The binder covered a broad, largely hydrophobic face of GldH, a gliding motility lipoprotein from a Flavobacteriales bacterium. Aromatic and aliphatic side chains from the target's strands formed this surface, with polar groups among them and loops along the edges. The 68-residue minibinder laid its first helix across it, supported by nearby loops and strands.

Target sequence: MNKVSLLLFLILMGCSVKFNEFNQERHPISRFKIKPIENTAIYELIDTSSIYVLINIYNFSNLKVKIPNAIKFYKSGRVGMFKNSFDELSSLNPKKAEMGLYKLQKNKLEMEFISYSAQAGYFSIKSNIIIKGDTIFENFGDFEYTYLKHPLPSEFLVYKPDW

Starting binder sequence: EIYFDKEITLKSLKHFYFRFSSDIEDLELVKEDGKYYFRVRFADDDLYFYLGIDDSLLDKVKAAFFEQ

Backbone model:
């Protein structure tokens, strides 16, 4: 058996991105810097029965209403980013979202997604979340993304993350 | 045409691209009035968005988004 060939095969399989039936990337948990932590105090801050709809980007204000973007928190420590219209039940199926992780530790709320570029490979998009009532602020670099809470009817809450 | 208020860091540009890349229909690095911009147009939109790039970041931006 050729050790180099086996090693290359294992490396190629390890670098593969899994895609679900809606062509959304699914990354192994080991690729994330965040470890999910079950902390029920987090549910006093976030509302897992709502979505948080992007309404503004600091330093890019004219974009605030034209591009659909929303995040939804799930009790499993998963967070979904929906990049399409959110006004129908099927649009909020978590299989149609980019999936990430979130945690609350020492009153610091963090959220992480994994991204890929041909030049950089896989890299972490980890951001800090600040909550002020119905409004969340996500800070990353030069941008501050502002989201507004939208409660969901109970029929929209039947979905669970596929990850 | 819509211009960003200040020049963007590479980290911020990567995060912006991650968030909106599925809606980007036209992406180009352009020079206007001596300044470089990461120019974006989204699907179903006729507006161009211009994100200012500091000259010191040009090679890194090209490597990250425009070269193999």

All structures and effects on binding here were a model's predictions, presumably reasonable but never measured. Each candidate carried mutations in the binder and was compared with the parent, the best design up to that point.

## Candidate 1: D45T

D45, in a binder loop, only grazed target K66. Predicted affinity after D45T turned out essentially unchanged, and the parent stayed. Threonine made no steady contact, suggesting that this peripheral acid had contributed little.

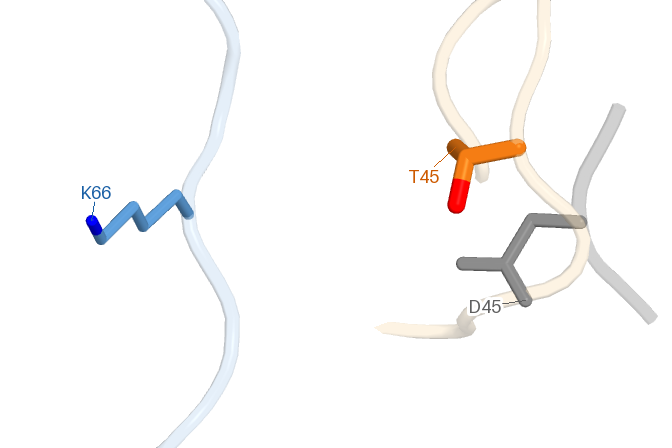
D45T beside target K66, with the old side chain gray, the new one orange and target residues blue. These views use one predicted model apiece and draw its polar contacts as dashes; the text goes by what most predictions agree on, which may be fewer bonds.

## Candidate 2: A63R

A63, in the binder's second helix, hydrogen-bonded through its backbone to target Q119. With A63R, the modelled association was on par with the parent's, so the mutation was not kept. Arginine scarcely reached Q119, and the backbone bonds from binder positions 63 and 67 disappeared, apparently at little cost.

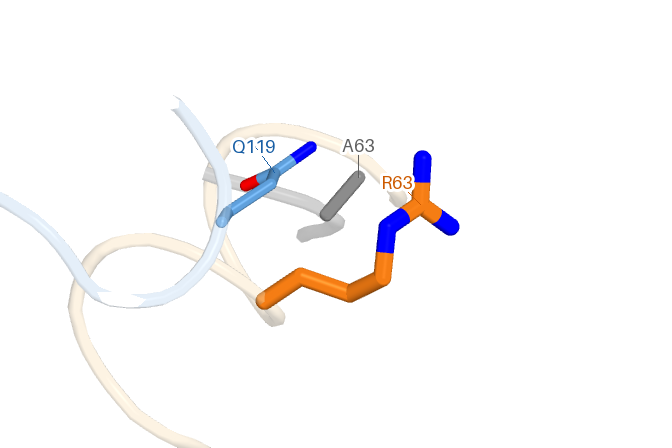
A63R beside target Q119.

## Candidate 3: R19Y and F20D

In the first helix, R19 formed a salt bridge with target E138, hydrogen-bonded to N69 and Y147, and packed against M81 and Y145. F20 lay on target L54, I57, L63, I67 and Y145. Together, R19Y and F20D made a poorer predicted binder than the parent. No reliable pose emerged. Removing a salt bridge or pushing a charge into a hydrophobic patch could each have been responsible.

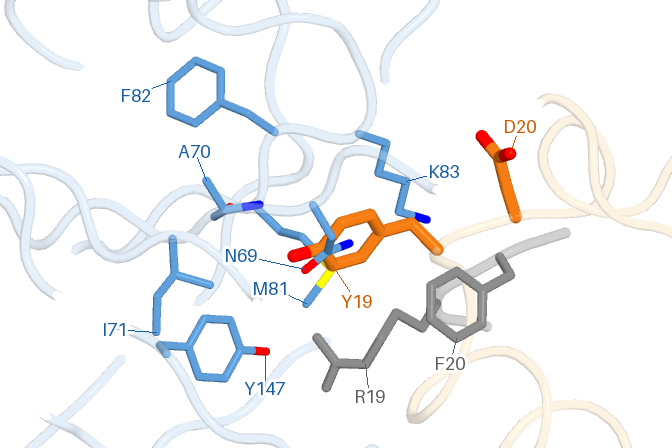
R19Y and F20D overlaid on the parent's pose, near target N69, M81, K83 and Y147.

## Candidate 4: I2T, I8G and F16V

I2, in the first strand, brushed target N62. Loop residue I8 rested on target F143, and helical F16 on F60 and F143. The three mutations made computed binding weaker, and the binder could not be placed with confidence. Shrinking both I8 and F16 plausibly left F143 poorly covered, although their effects could not be separated.

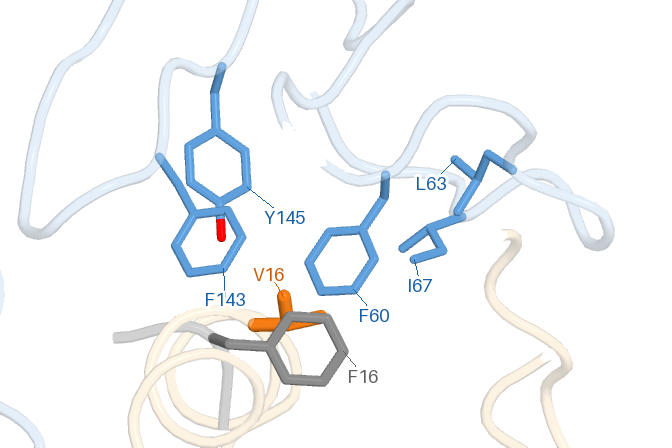
F16V among target F60, L63, I67, F143 and Y145.

## Candidate 5: H15Y

H15, midway along the first helix, packed against target I125, F140 and Y145 and hydrogen-bonded to E138 and Y145. H15Y yielded a binder predicted to grip the target far more firmly, and it became the parent. Tyrosine gave up the hydrogen bond to Y145 but kept one to E138, while extending its packing to M81 and E138. Its larger ring probably filled this hydrophobic site better, with the hydroxyl suiting the acid alongside.

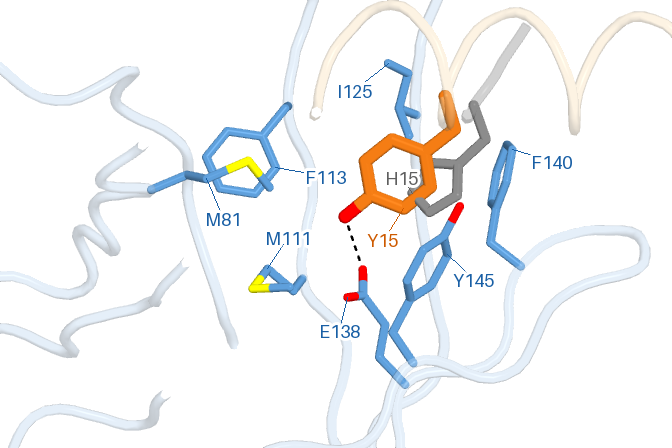
H15Y among target M81, I125, E138, F140 and Y145.

## Candidate 6: S12Y and E67S

S12, early in the first helix, hydrogen-bonded to the side chain and backbone of target D142 and sat against F143. Binder loop residue E67 had no steady partner. If tested, S12Y with E67S would be expected to come out far behind the parent. The model found no convincing pose. A bulky ring at serine's close approach to the target loop seemed the likelier cause.

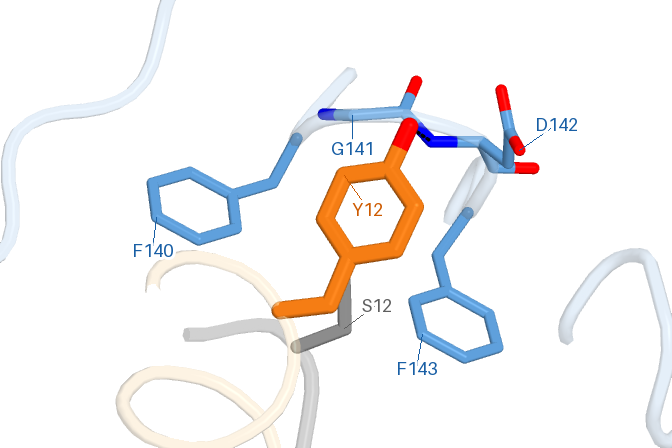
S12Y beside target F140, G141, D142 and F143.

## Candidate 7: E7W, T9S and Y15H

In the loop before the helix, E7 skimmed target D142, while T9 packed against it and hydrogen-bonded to it. Y15 occupied the site between target M81, I125 and F140. Predicted affinity after these mutations turned out lower. Tryptophan added little contact, serine kept the hydrogen bonds without the packing, and histidine no longer reached M81. Undoing the earlier tyrosine gain was probably the main cost.

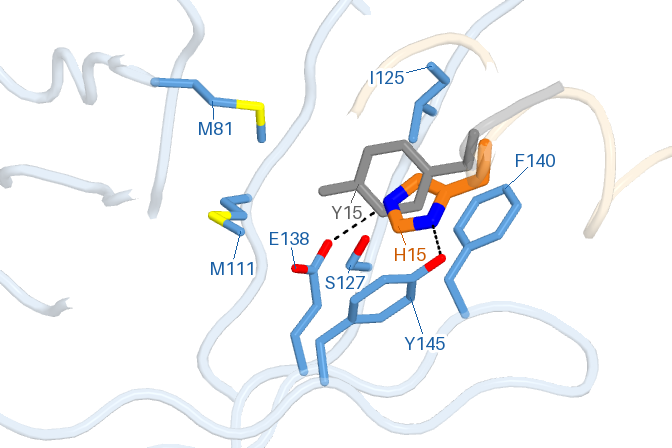
Y15H among target M81, I125, E138, F140 and Y145.

## Candidate 8: F18Y and Q68A

Helical F18 packed against target M81, E98, F113, S115 and I125, with its backbone hydrogen-bonded to K83. The binder's last residue, Q68, made no steady contact. With F18Y and Q68A, the modelled association was disfavored relative to the parent's. Tyrosine kept the same partners and alanine gained none, so the contacts did not explain the decline. Burying a hydroxyl without a new hydrogen bond was one possibility.

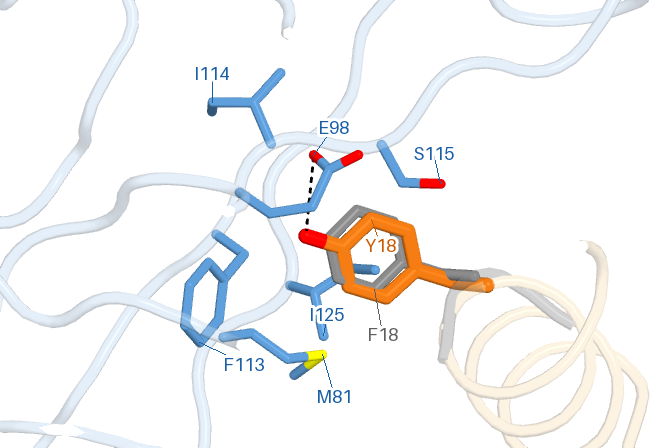
F18Y among target M81, E98, F113, S115 and I125.

## Candidate 9: F16T

F16 lay against the rings of target F60 and F143. F16T alone made a much poorer predicted binder than the parent, with no dependable pose. Small, polar threonine presumably could not replace the aromatic packing, and its branched side chain is also less suited to a helix.

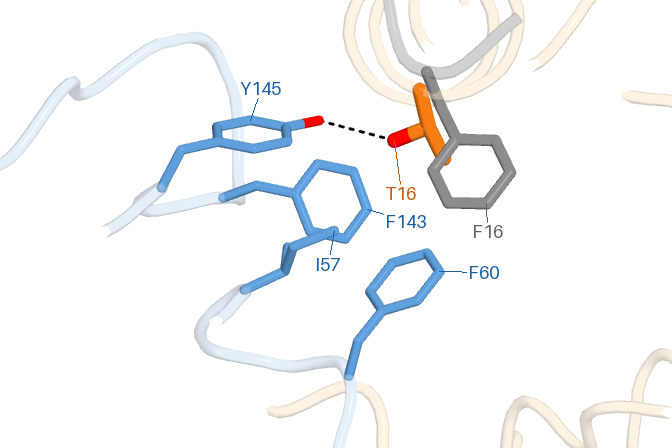
F16T near target I57, F60, F143 and Y145.

## Candidate 10: F18L

In the parent, F18 spread across target M81, E98, F113, S115 and I125. F18L made computed binding weaker. Leucine retained the backbone bond to K83 and the packing on S115 and I125, but lost M81, E98 and F113. Hydrophobicity alone seemed insufficient for a site this wide.

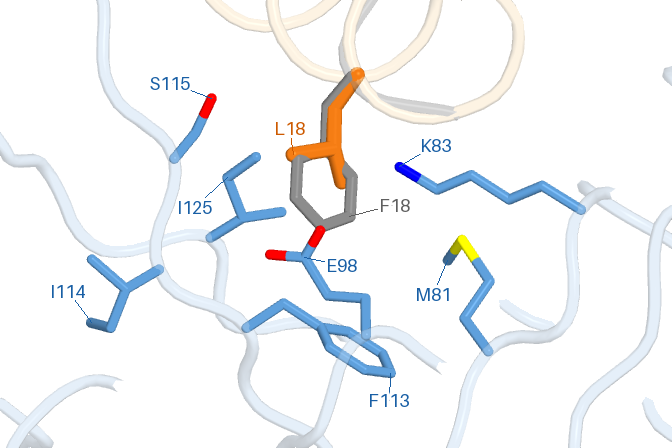
F18L among target M81, K83, E98, F113, S115 and I125.

## Candidate 11: F4N, Y15R and E67S

F4, in the first strand, touched target F60 and F143. Y15 packed beside target F140 and hydrogen-bonded to E138, while binder E67 had no stable contact. These mutations yielded a binder predicted to grip far less firmly, and its placement was uncertain. Arginine might have paired with E138, but trading two aromatic rings for polar groups probably cost too much packing.

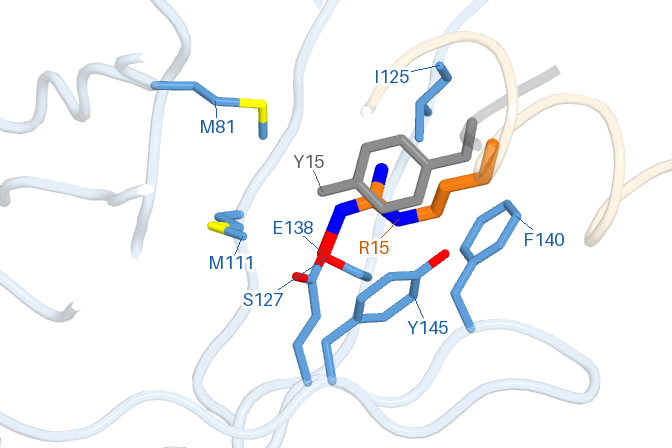
Y15R near target M81, I125, E138, F140 and Y145.

## Candidate 12: S12M, F16M and D45E

S12 hydrogen-bonded to target D142, F16 leaned on F60 and F143, and D45 grazed K66. If tested, the triple mutant would be expected to fall far behind the parent. No trustworthy pose was obtained. Methionine offers neither serine's hydroxyl nor phenylalanine's flat face, so either helix mutation could have mattered.

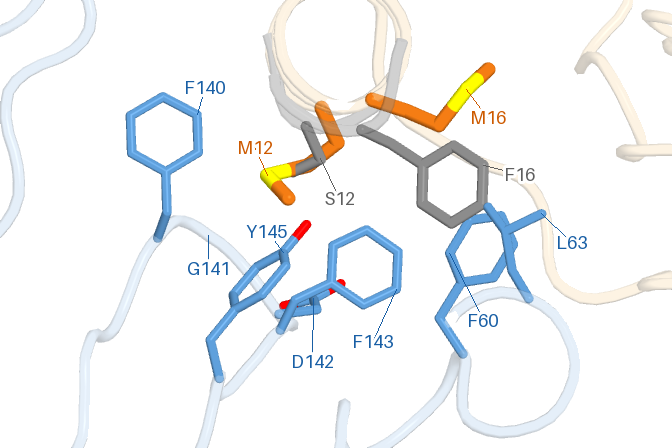
S12M and F16M near target F60, D142, F143 and Y145.

## Candidate 13: F16Q

The parent's F16 ring was in contact with target F60 and F143. Predicted affinity after F16Q turned out much lower, again without a settled pose. Glutamine is longer than threonine and comfortable in helices, which pointed to loss of the hydrophobic ring as the shared problem.

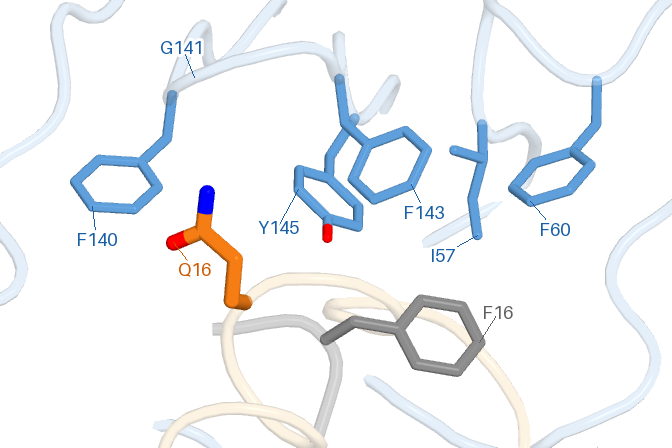
F16Q overlaid on the parent's pose, near target I57, F60, F143 and Y145.

## Candidate 14: K14H and F16R

Helical K14 rested on target F123, and F16 on F60 and F143. With K14H and F16R, the modelled association was strongly disfavored, and the pose was unresolved. Losing the ring at 16 could have sufficed, so little could be concluded about histidine at 14.

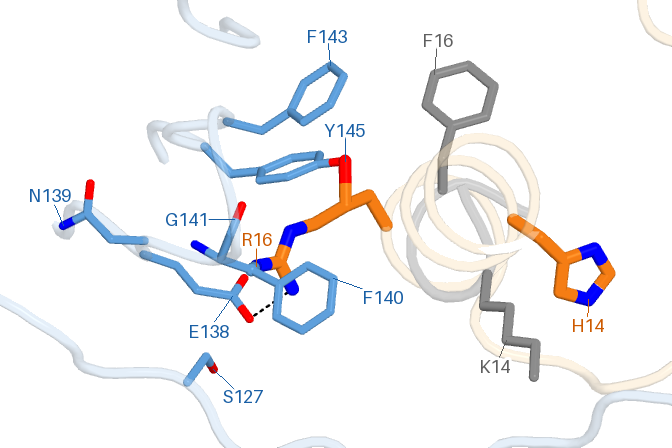
F16R and K14H near target E138, F140, F143 and Y145.

## Candidate 15: Y15F, F20K and F49Y

Y15 hydrogen-bonded to target E138 amid its packing partners, F20 covered L54, I57 and I67, and F49, in the fourth strand, touched L63. The combination made a far poorer predicted binder than the parent, with no credible pose. Lysine's charge in the aliphatic patch was a likely cause, but removing a hydroxyl at 15 or adding one at 49 may have contributed.

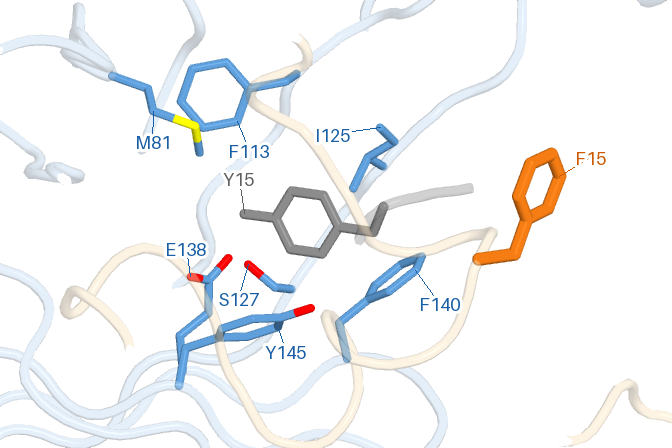
Y15F overlaid on the parent's pose, near target M81, I125, E138, F140 and Y145.

## Candidate 16: K14Q and R19K

K14 packed on target F123, while R19 paired with E138 and hydrogen-bonded to N69 and Y147. K14Q with R19K made computed binding stronger, and both were carried forward. Glutamine still lay on F123. Lysine preserved the salt bridge and the Y147 bond, and now had a backbone hydrogen bond with N69. Binder F20 gained packing on target N69 and Y145, and binder D23 on P68. The slimmer lysine may have let the helix settle closer, though neither mutation was tried alone.

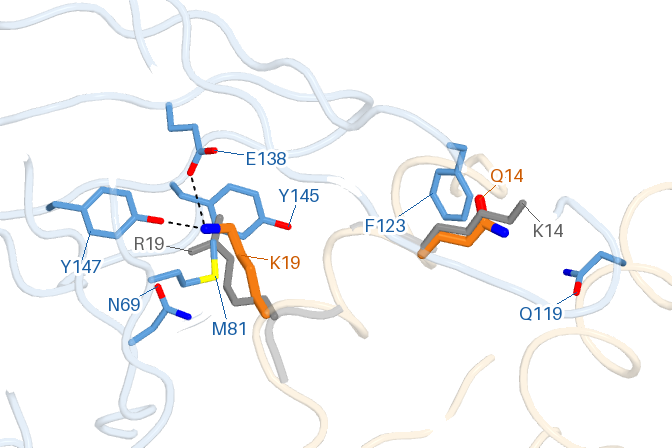
R19K and K14Q among target N69, M81, F123, E138, Y145 and Y147.

## Candidate 17: F20Y and L51V

F20 now packed against target L54, I57, I67, N69 and Y145, and L51, in the fourth strand, against F60. F20Y with L51V yielded a binder predicted to grip much less firmly. Tyrosine retained only I57 and I67, and valine hardly reached F60. Binder Y15 and F16 also lost target M81 and F143, respectively. A poorly accommodated hydroxyl, the shorter valine or both may have shifted the helix.

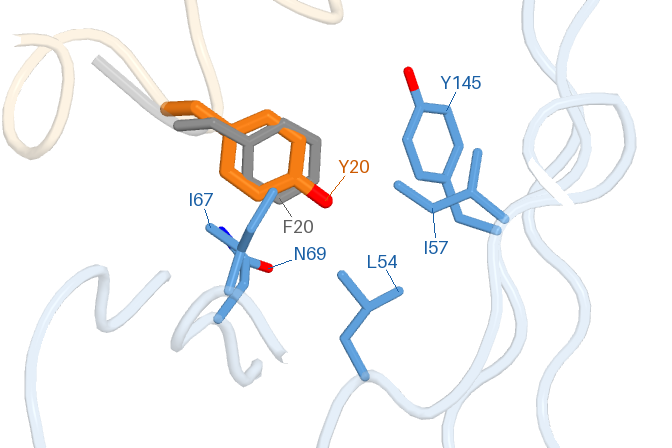
F20Y among target L54, I57, I67, N69 and Y145.

## Candidate 18: I2H, D23F and F49L

I2 had no steady contact, D23 in the loop after the helix lay against target I67 and P68, and F49 touched L63. If tested, this candidate would be expected to come out ahead of the parent, and all three mutations were kept. Histidine stayed clear of the target, and the other new residues kept their predecessors' partners. Binder F18 added packing on target K83, and binder L51 on F143. Phenylalanine plausibly suited the nonpolar I67 and P68 better than aspartate, but no mutation was isolated.

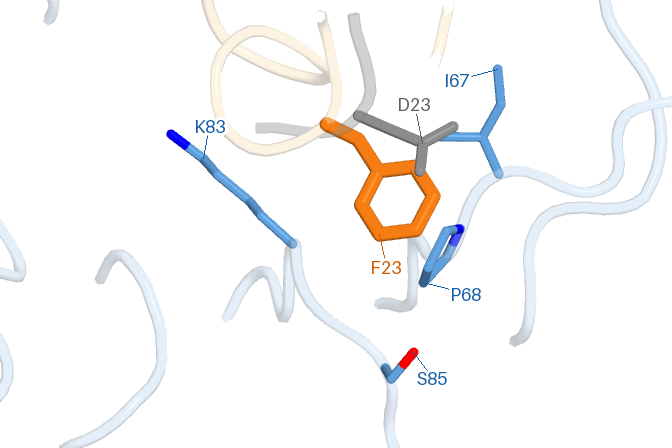
D23F near target I67, P68, K83 and S85.

## What the target asked of a binder

Candidate 18 was the best design overall, carrying I2H, K14Q, H15Y, R19K, D23F and F49L. Its interface was modelled confidently, and its predicted binding was far better than the starting design's.

Final binder sequence: EHYFDKEITLKSLQYFYFKFSSFIEDLELVKEDGKYYFRVRFADDDLYLYLGIDDSLLDKVKAAFFEQ

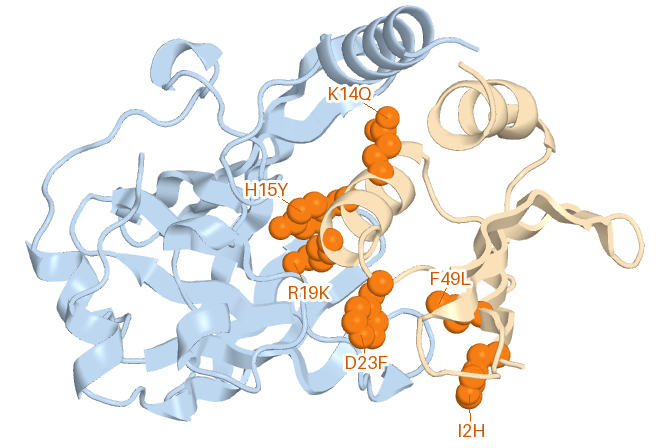
The final complex, with the target pale blue, the binder pale orange and side chains that differ from the start as orange spheres.

The predictions favored an interface carried by aromatic residues on the binder's first helix. Single mutations supported tyrosine at 15, between target M81, I125, E138 and F140, and phenylalanine at both 16, against F143, and 18, across M81, F113 and I125. Combined mutations also pointed to phenylalanine at 20, over target L54, I57 and I67.

Around that core, the favored designs kept small hydroxyl-bearing residues at binder positions 9 and 12 for target D142, and a positive side chain at 19 for E138. Lysine at 19 and phenylalanine at 23, beside target P68, belonged to improved candidates, though their individual contributions remained uncertain.

The predictions argued against giving up the rings at 16 or 18 and, less directly, against bulk at 12, charge at 20, or an added hydroxyl at 18 or 20. Single changes at peripheral positions 45 and 63 made little predicted difference.